Editing a minibinder against archaeal NusA

The target is the probable transcription termination protein NusA from a Candidatus Woesearchaeota archaeon.

Target sequence: MSKLKYDSDSMKLITLFESMTGAKVKDCITNEKIIFIIGENDMGKAIGKNGANIKRMENKLRKKVKLVEFSSDVLQFVKNIVYPAEILDVRQENEGIIIHAKDTHARAMLIGRERKNINHLSGIVRRHFDIKEIKVE

Starting binder sequence: MRRRIRRIRRIIRRIRRRVRRLREEFEENPDYAKVLRLVADAERVIENPGERGGYIIYMLRWMAGEDLDEELIEDLEELADLLEELLEEAEQ

Predicted starting complex, target first:
């Protein structure tokens, strides 16, 4: 937590999101899509009645917005990030995380072309947890 | 409310049939598995519309923005709309 730094654009997005929704935002990852990491128990505020807050935010930013609930349990946090991907479980081995995918297609999706998705997932998780690596089985 | 639930279930069945056909005819799109999981979660919203209902509606619309078959996109959006109406009725 104390090691987490935000650039200027991320800080502006976090401030805007918190002011529009009342939800606490732990992190904002900007890429083609914008990902807000929402504080535990604040997903309801972030989503708004029937997704109204998300709709307003996407309209204002002209980008797709994904909401991910933070969890102090790293295994649950990983599950939250990959939802709705089909997985059997997530477990910790040594200093790494292993995702047990449901099948070959789910595994391929979790890894992504040129490992894009798994590297993105690892980047998010390592901002908040001291883990060595994330693998998919 | 009963009539709306029957429509929701019919759309869910249509989405499942459409995904099955698409997987048989084409190389599997990784997003089809995501659609199937979202639809299963949407079905649970009918029985327990708690806080998760709004998130499922959001995720359906989010998925409809992906590069999917156009008829599948339309079905996902219709499902989201019907679930939204269901939740609004449940609040009253």

Every structure and every effect on binding described here is a computed prediction, not a measurement.

The first trial makes the binder edit W62Q, and predicted affinity stays about the same. Trp62, in helix 3, rests against the target's Lys33 and Lys64 and makes a backbone hydrogen bond to Lys64. Gln62 gives these up but hydrogen-bonds to the target's Glu58, which may compensate. The starting design remains the current lead.

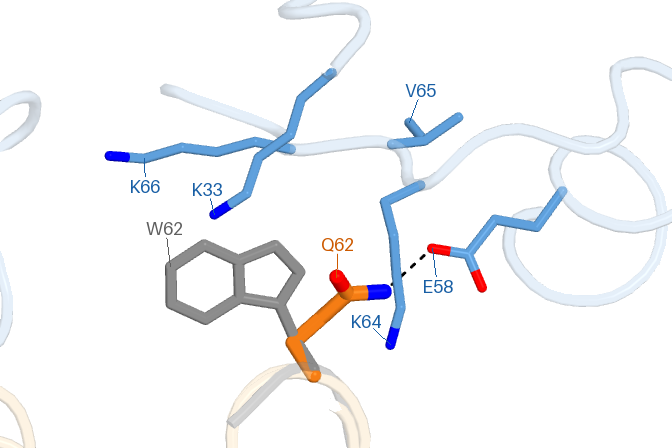
W62Q near the target's Lys33, Glu58 and Lys64, with the old side chain gray, the new one orange and target residues blue. Only one of the repeated predictions is pictured each time, with dashes for its possible hydrogen bonds; only those that persist from model to model count as bonds in the text.

The L38R variant should bind less tightly than the current lead. Leu38, in helix 2, lies against the target's Tyr83 and Pro84, and with arginine the complex cannot be modelled reliably. A long, charged side chain probably suits this nonpolar surface poorly. Leu38 stays.

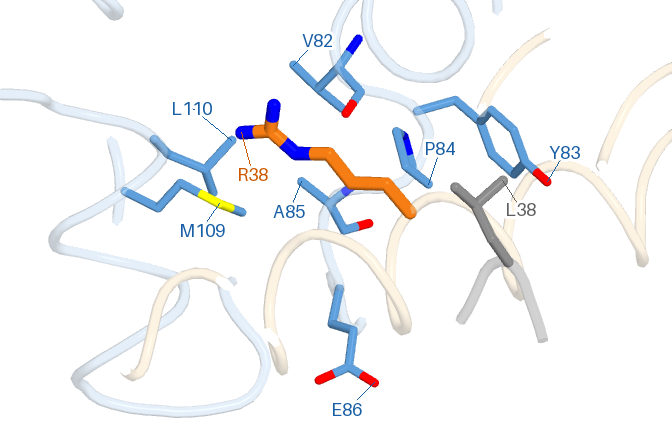
L38R laid onto the earlier design's pose, near the target's Tyr83, Pro84 and Met109.

D41F also appears unfavorable to predicted binding. Asp41, in helix 2, both touches and hydrogen-bonds to the target's Tyr83. Phenylalanine cannot supply that bond, a plausible cause, although the variant's placement is too uncertain to show its contacts. The edit is dropped.

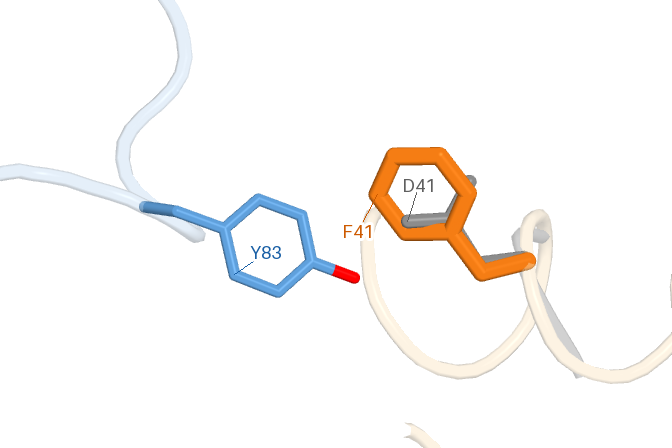
D41F laid onto the earlier design's pose, beside the target's Tyr83.

For L36N, the computed effect on binding is strongly favorable. Leu36, in helix 2, has no consistent contact with the target, and Asn36 only grazes the target's Glu86. Elsewhere, the target's Ile47 trades the binder's Tyr55 for Tyr58, and the binder's Ala33 leaves Glu86. These small changes do not explain so large a gain, though the helices may settle differently. This variant becomes the current lead.

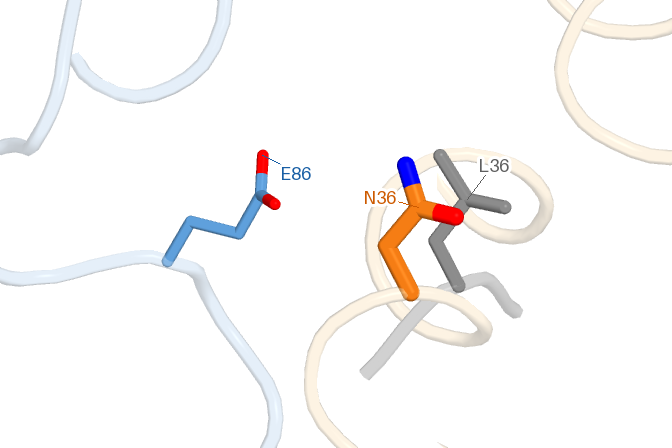
L36N beside the target's Glu86.

After R52Y, predicted affinity is lower. Arg52, in helix 3, only brushes the target's Tyr83, whereas Tyr52 hydrogen-bonds to the target's Glu69. The binder's Tyr55 regains Ile47 and its Glu84 bonds to Asn50, but its Tyr58 loses packing against Ile47 and Leu67, and its Trp62 against Lys66. The lost packing may outweigh the gains, and Arg52 is retained.

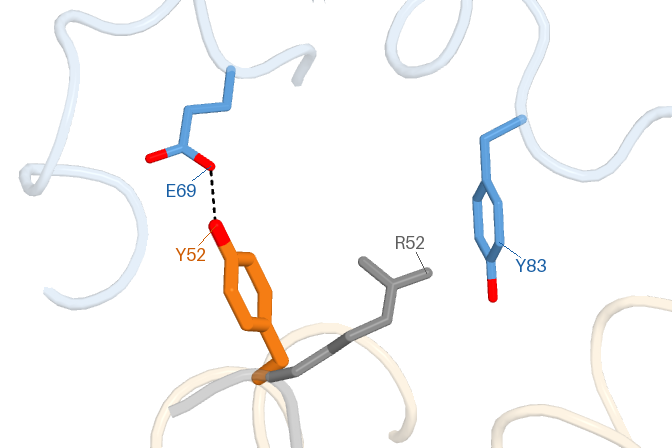
R52Y with the target's Glu69 and Tyr83.

The R37N variant should bind about as well as the current lead. Arg37, in helix 2, lies along the target's Tyr83 and Pro84 and hydrogen-bonds to the Ala85 backbone. The shorter Asn37 bonds to the backbone of both Pro84 and Ala85 and touches Glu86 instead of Tyr83, while the binder's Met63 reaches Pro84. Either hydrogen-bond donor seems adequate, and the lead is unchanged.

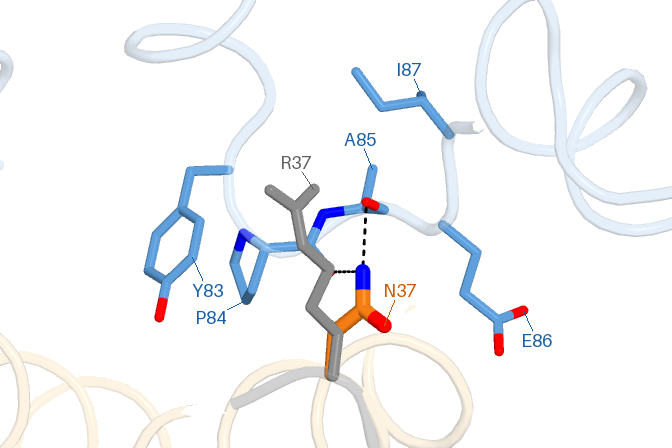
R37N beside the target's Tyr83, Pro84, Ala85 and Glu86.

It seems that D41G is very unfavorable to predicted binding. Glycine removes the side chain that meets the target's Tyr83, and no dependable arrangement of the complex emerges. Its flexibility could also weaken helix 2. Asp41 stays.

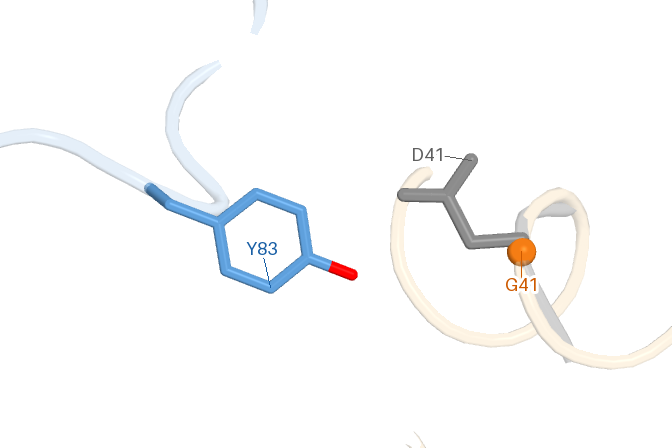
D41G laid onto the earlier design's pose, beside the target's Tyr83.

The prediction for W62F is favorable. In the current lead, Trp62 rests on the target's Lys64 and Lys66 and hydrogen-bonds to the Val65 backbone. Phe62 loses that bond, keeps the backbone bond to Lys64 and adds packing against Lys33, while the binder's Tyr55 returns to Ile47. Lysines have long hydrocarbon stems, and the smaller ring may fit among them better. The edit joins L36N in the current lead.

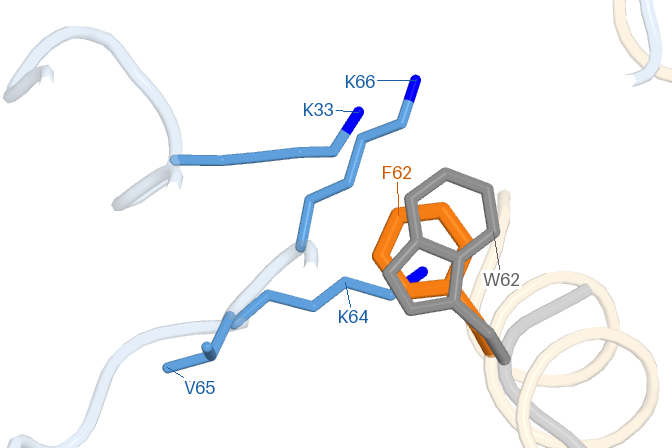
W62F among the target's Lys33, Lys64, Val65 and Lys66.

With R52N, predicted affinity is essentially unchanged. The faint contact between Arg52 and the target's Tyr83 disappears, and Asn52 finds no lasting partner. Arginine thus seems dispensable, suggesting that the earlier setback came from adding tyrosine. The edit is not adopted.

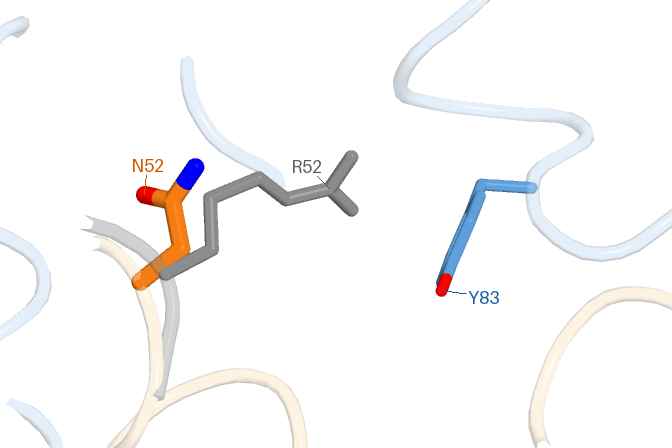
R52N near the target's Tyr83.

The E27R variant is expected to bind more tightly than the current lead. This loop position makes a backbone hydrogen bond to the target's His105 both before and after, so the contacts offer no explanation. Reversing the charge might help at longer range. E27R is carried forward.

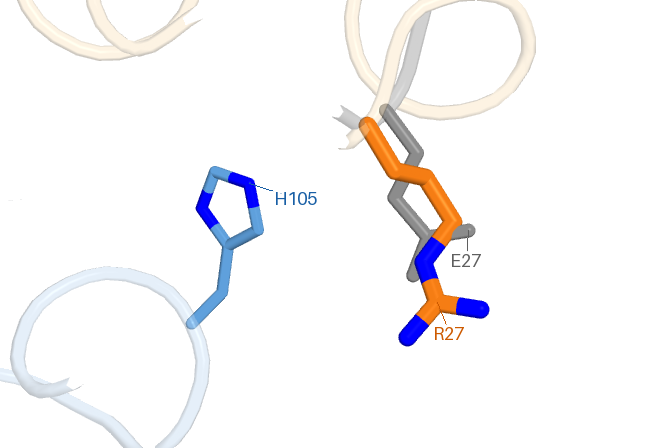
E27R beside the target's His105.

G65P looks highly unfavorable in the prediction. Gly65, in helix 3, only skims the target's Lys64, yet with proline the binder has no convincing placement. Proline restricts the backbone and lacks an amide hydrogen, so it may distort the end of the helix that carries Phe62. Gly65 remains.

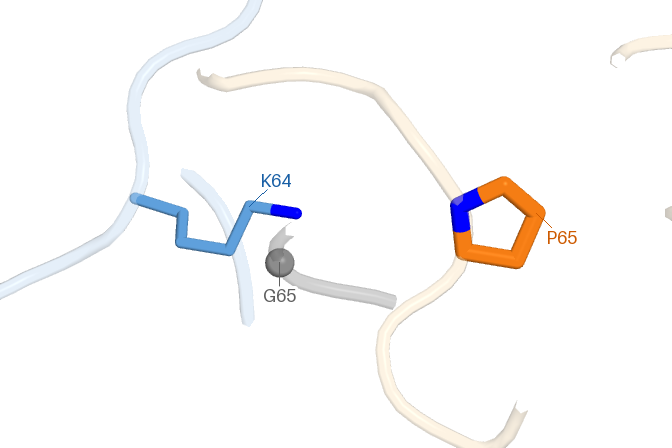
G65P laid onto the earlier design's pose, near the target's Lys64.

For R61L, the computed verdict is strongly unfavorable. Arg61, in helix 3, sits near the target's Lys55, an apparent repulsion between positive charges. Leu61 removes it but makes no stable contact, and the binder's Glu88 loses its hydrogen bond to the target's Asn50. The contacts hardly account for the size of the drop, and Arg61 may help organize the binder itself. It is kept.

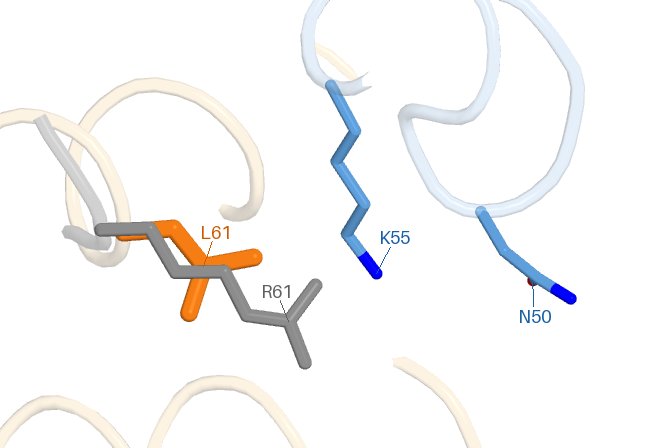
R61L with the target's Asn50 and Lys55.

After R23F, predicted affinity is about level with the current lead. Arg23, in helix 1, forms a salt bridge with the target's Glu86, while Phe23 leans on the target's His105 instead. The ring contact may roughly repay the lost charge pair. The lead keeps Arg23.

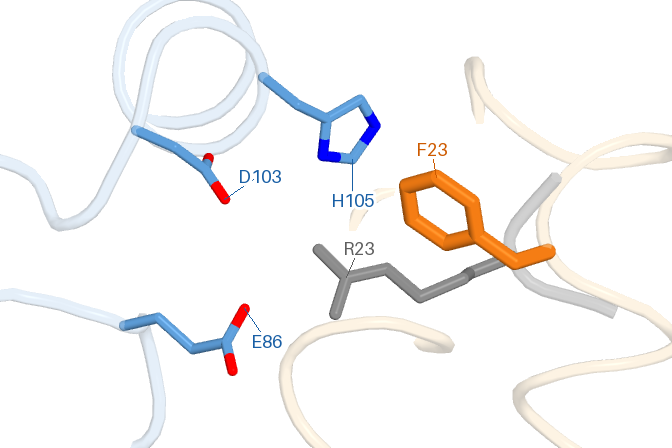
R23F with the target's Glu86, Asp103 and His105.

The F62M variant should bind far less tightly than the current lead. Phe62 spans the target's Lys33, Lys64, Val65 and Lys66, but Met62 touches only Lys66 and loses the backbone bond to Lys64. A flexible chain probably covers this patch less well than a flat ring. Glutamine was tolerated in the starting design, but it found a hydrogen bond to the target's Glu58 that methionine does not make. Phe62 stays.

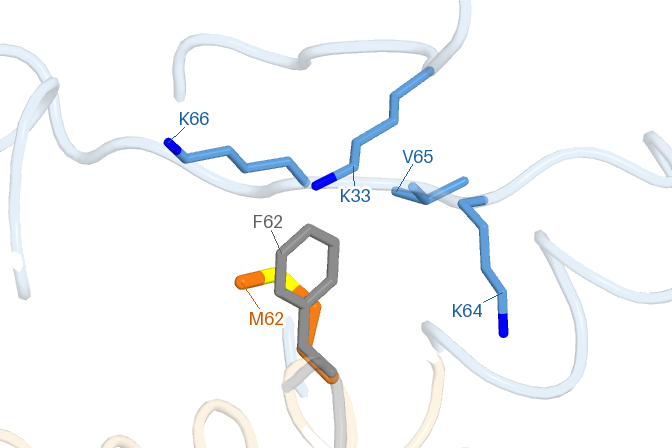
F62M among the target's Lys33, Lys64, Val65 and Lys66.

E84R seems inconsequential for predicted binding. Either side chain at this helix 4 position rests on the target's Asn50. The binder's Arg52 gains a hydrogen bond to the target's Tyr83, and its Glu88 loses the one to Asn50, so that loss alone is unlikely to explain R61L. The edit is set aside.

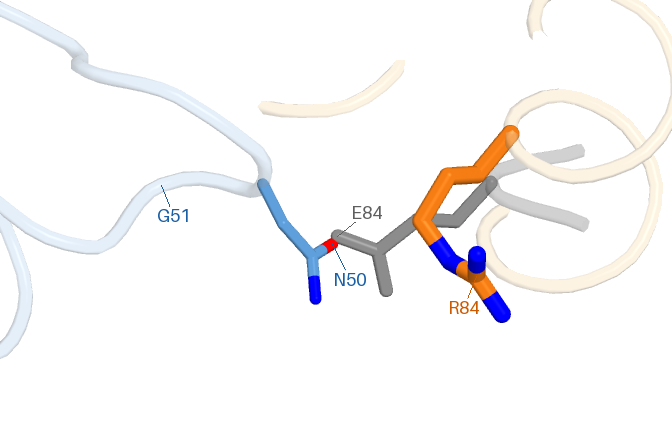
E84R beside the target's Asn50 and Gly51.

The prediction for E84T is neutral too. The shorter Thr84 scarcely reaches the target's Asn50. Since both reversing the charge and shortening the side chain are tolerated, this contact probably contributes little. The lead is unchanged.

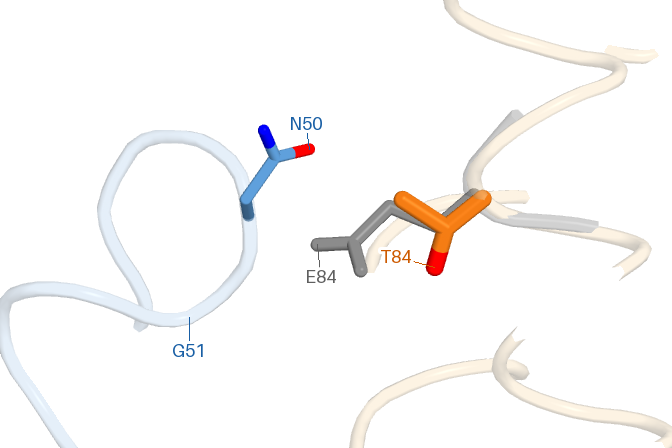
E84T beside the target's Asn50 and Gly51.

After L38S, predicted affinity is much lower. Where Leu38 sits firmly against the target's Tyr83 and Pro84, the small, polar Ser38 hardly meets them. Together with the arginine result, this suggests a need for nonpolar bulk. Leu38 is retained.

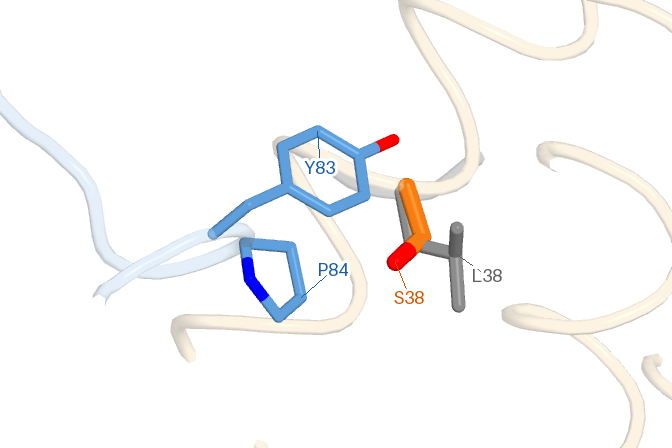
L38S beside the target's Tyr83 and Pro84.

The D41N variant is expected to bind far more weakly than the current lead. Asn41 still hydrogen-bonds to the target's Tyr83 but loses the packing and the negative charge of Asp41. A hydrogen bond alone is evidently insufficient in the model. The carboxylate, which phenylalanine and glycine also lack, may be a stronger acceptor for the tyrosine hydroxyl. The edit is dropped.

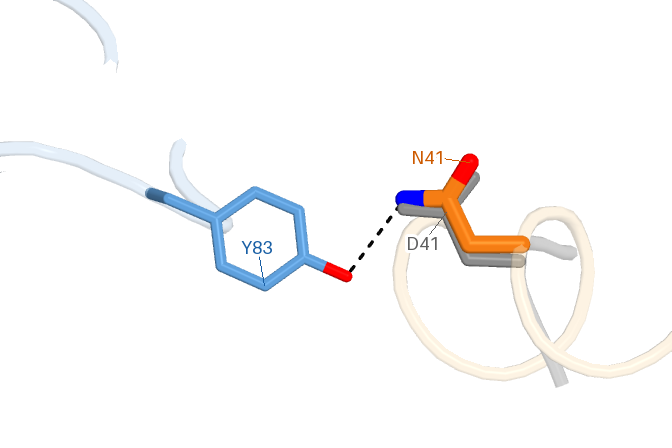
D41N beside the target's Tyr83.

The best design overall combines L36N, W62F and E27R. It is predicted to bind far better than the starting design, with a confidently modelled interface.

Final binder sequence: MRRRIRRIRRIIRRIRRRVRRLREEFRENPDYAKVNRLVADAERVIENPGERGGYIIYMLRFMAGEDLDEELIEDLEELADLLEELLEEAEQ

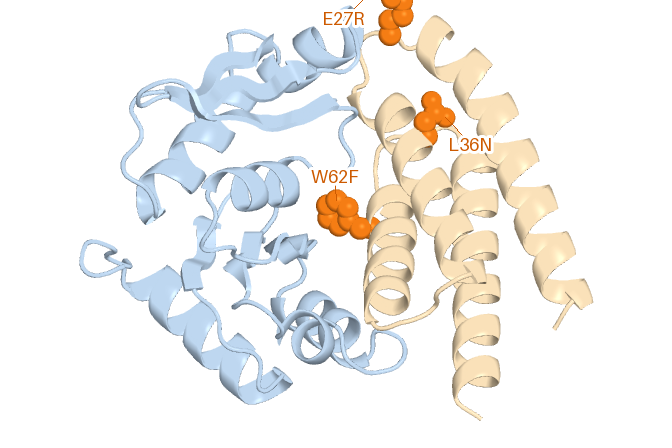
The whole final complex, with the target pale blue, the binder pale orange and side chains that differ from the start as orange spheres.

The predictions favor a binder that grips the target's Tyr83 and Pro84 with a nonpolar leucine at position 38 and an aspartate at 41, supported by a hydrogen-bond donor at 37. At 62 they favor phenylalanine, lying across the target's Lys33, Lys64 and Lys66. The binder's Tyr55 and Tyr58 cover the hydrophobic surface around the target's Ile47, its Met59 meets Tyr83 and Pro84, and its Glu66 pairs with Lys33 and Lys64, though none of these was edited.

They also favor Asn36, Arg27 and Arg61 in the binder, for reasons the contacts leave unclear, while positions 23 and 84 appear tolerant. The changes they disfavor are a charged or small polar side chain at 38, loss of the carboxylate at 41, tyrosine at 52, leucine at 61, methionine at 62 and proline at 65.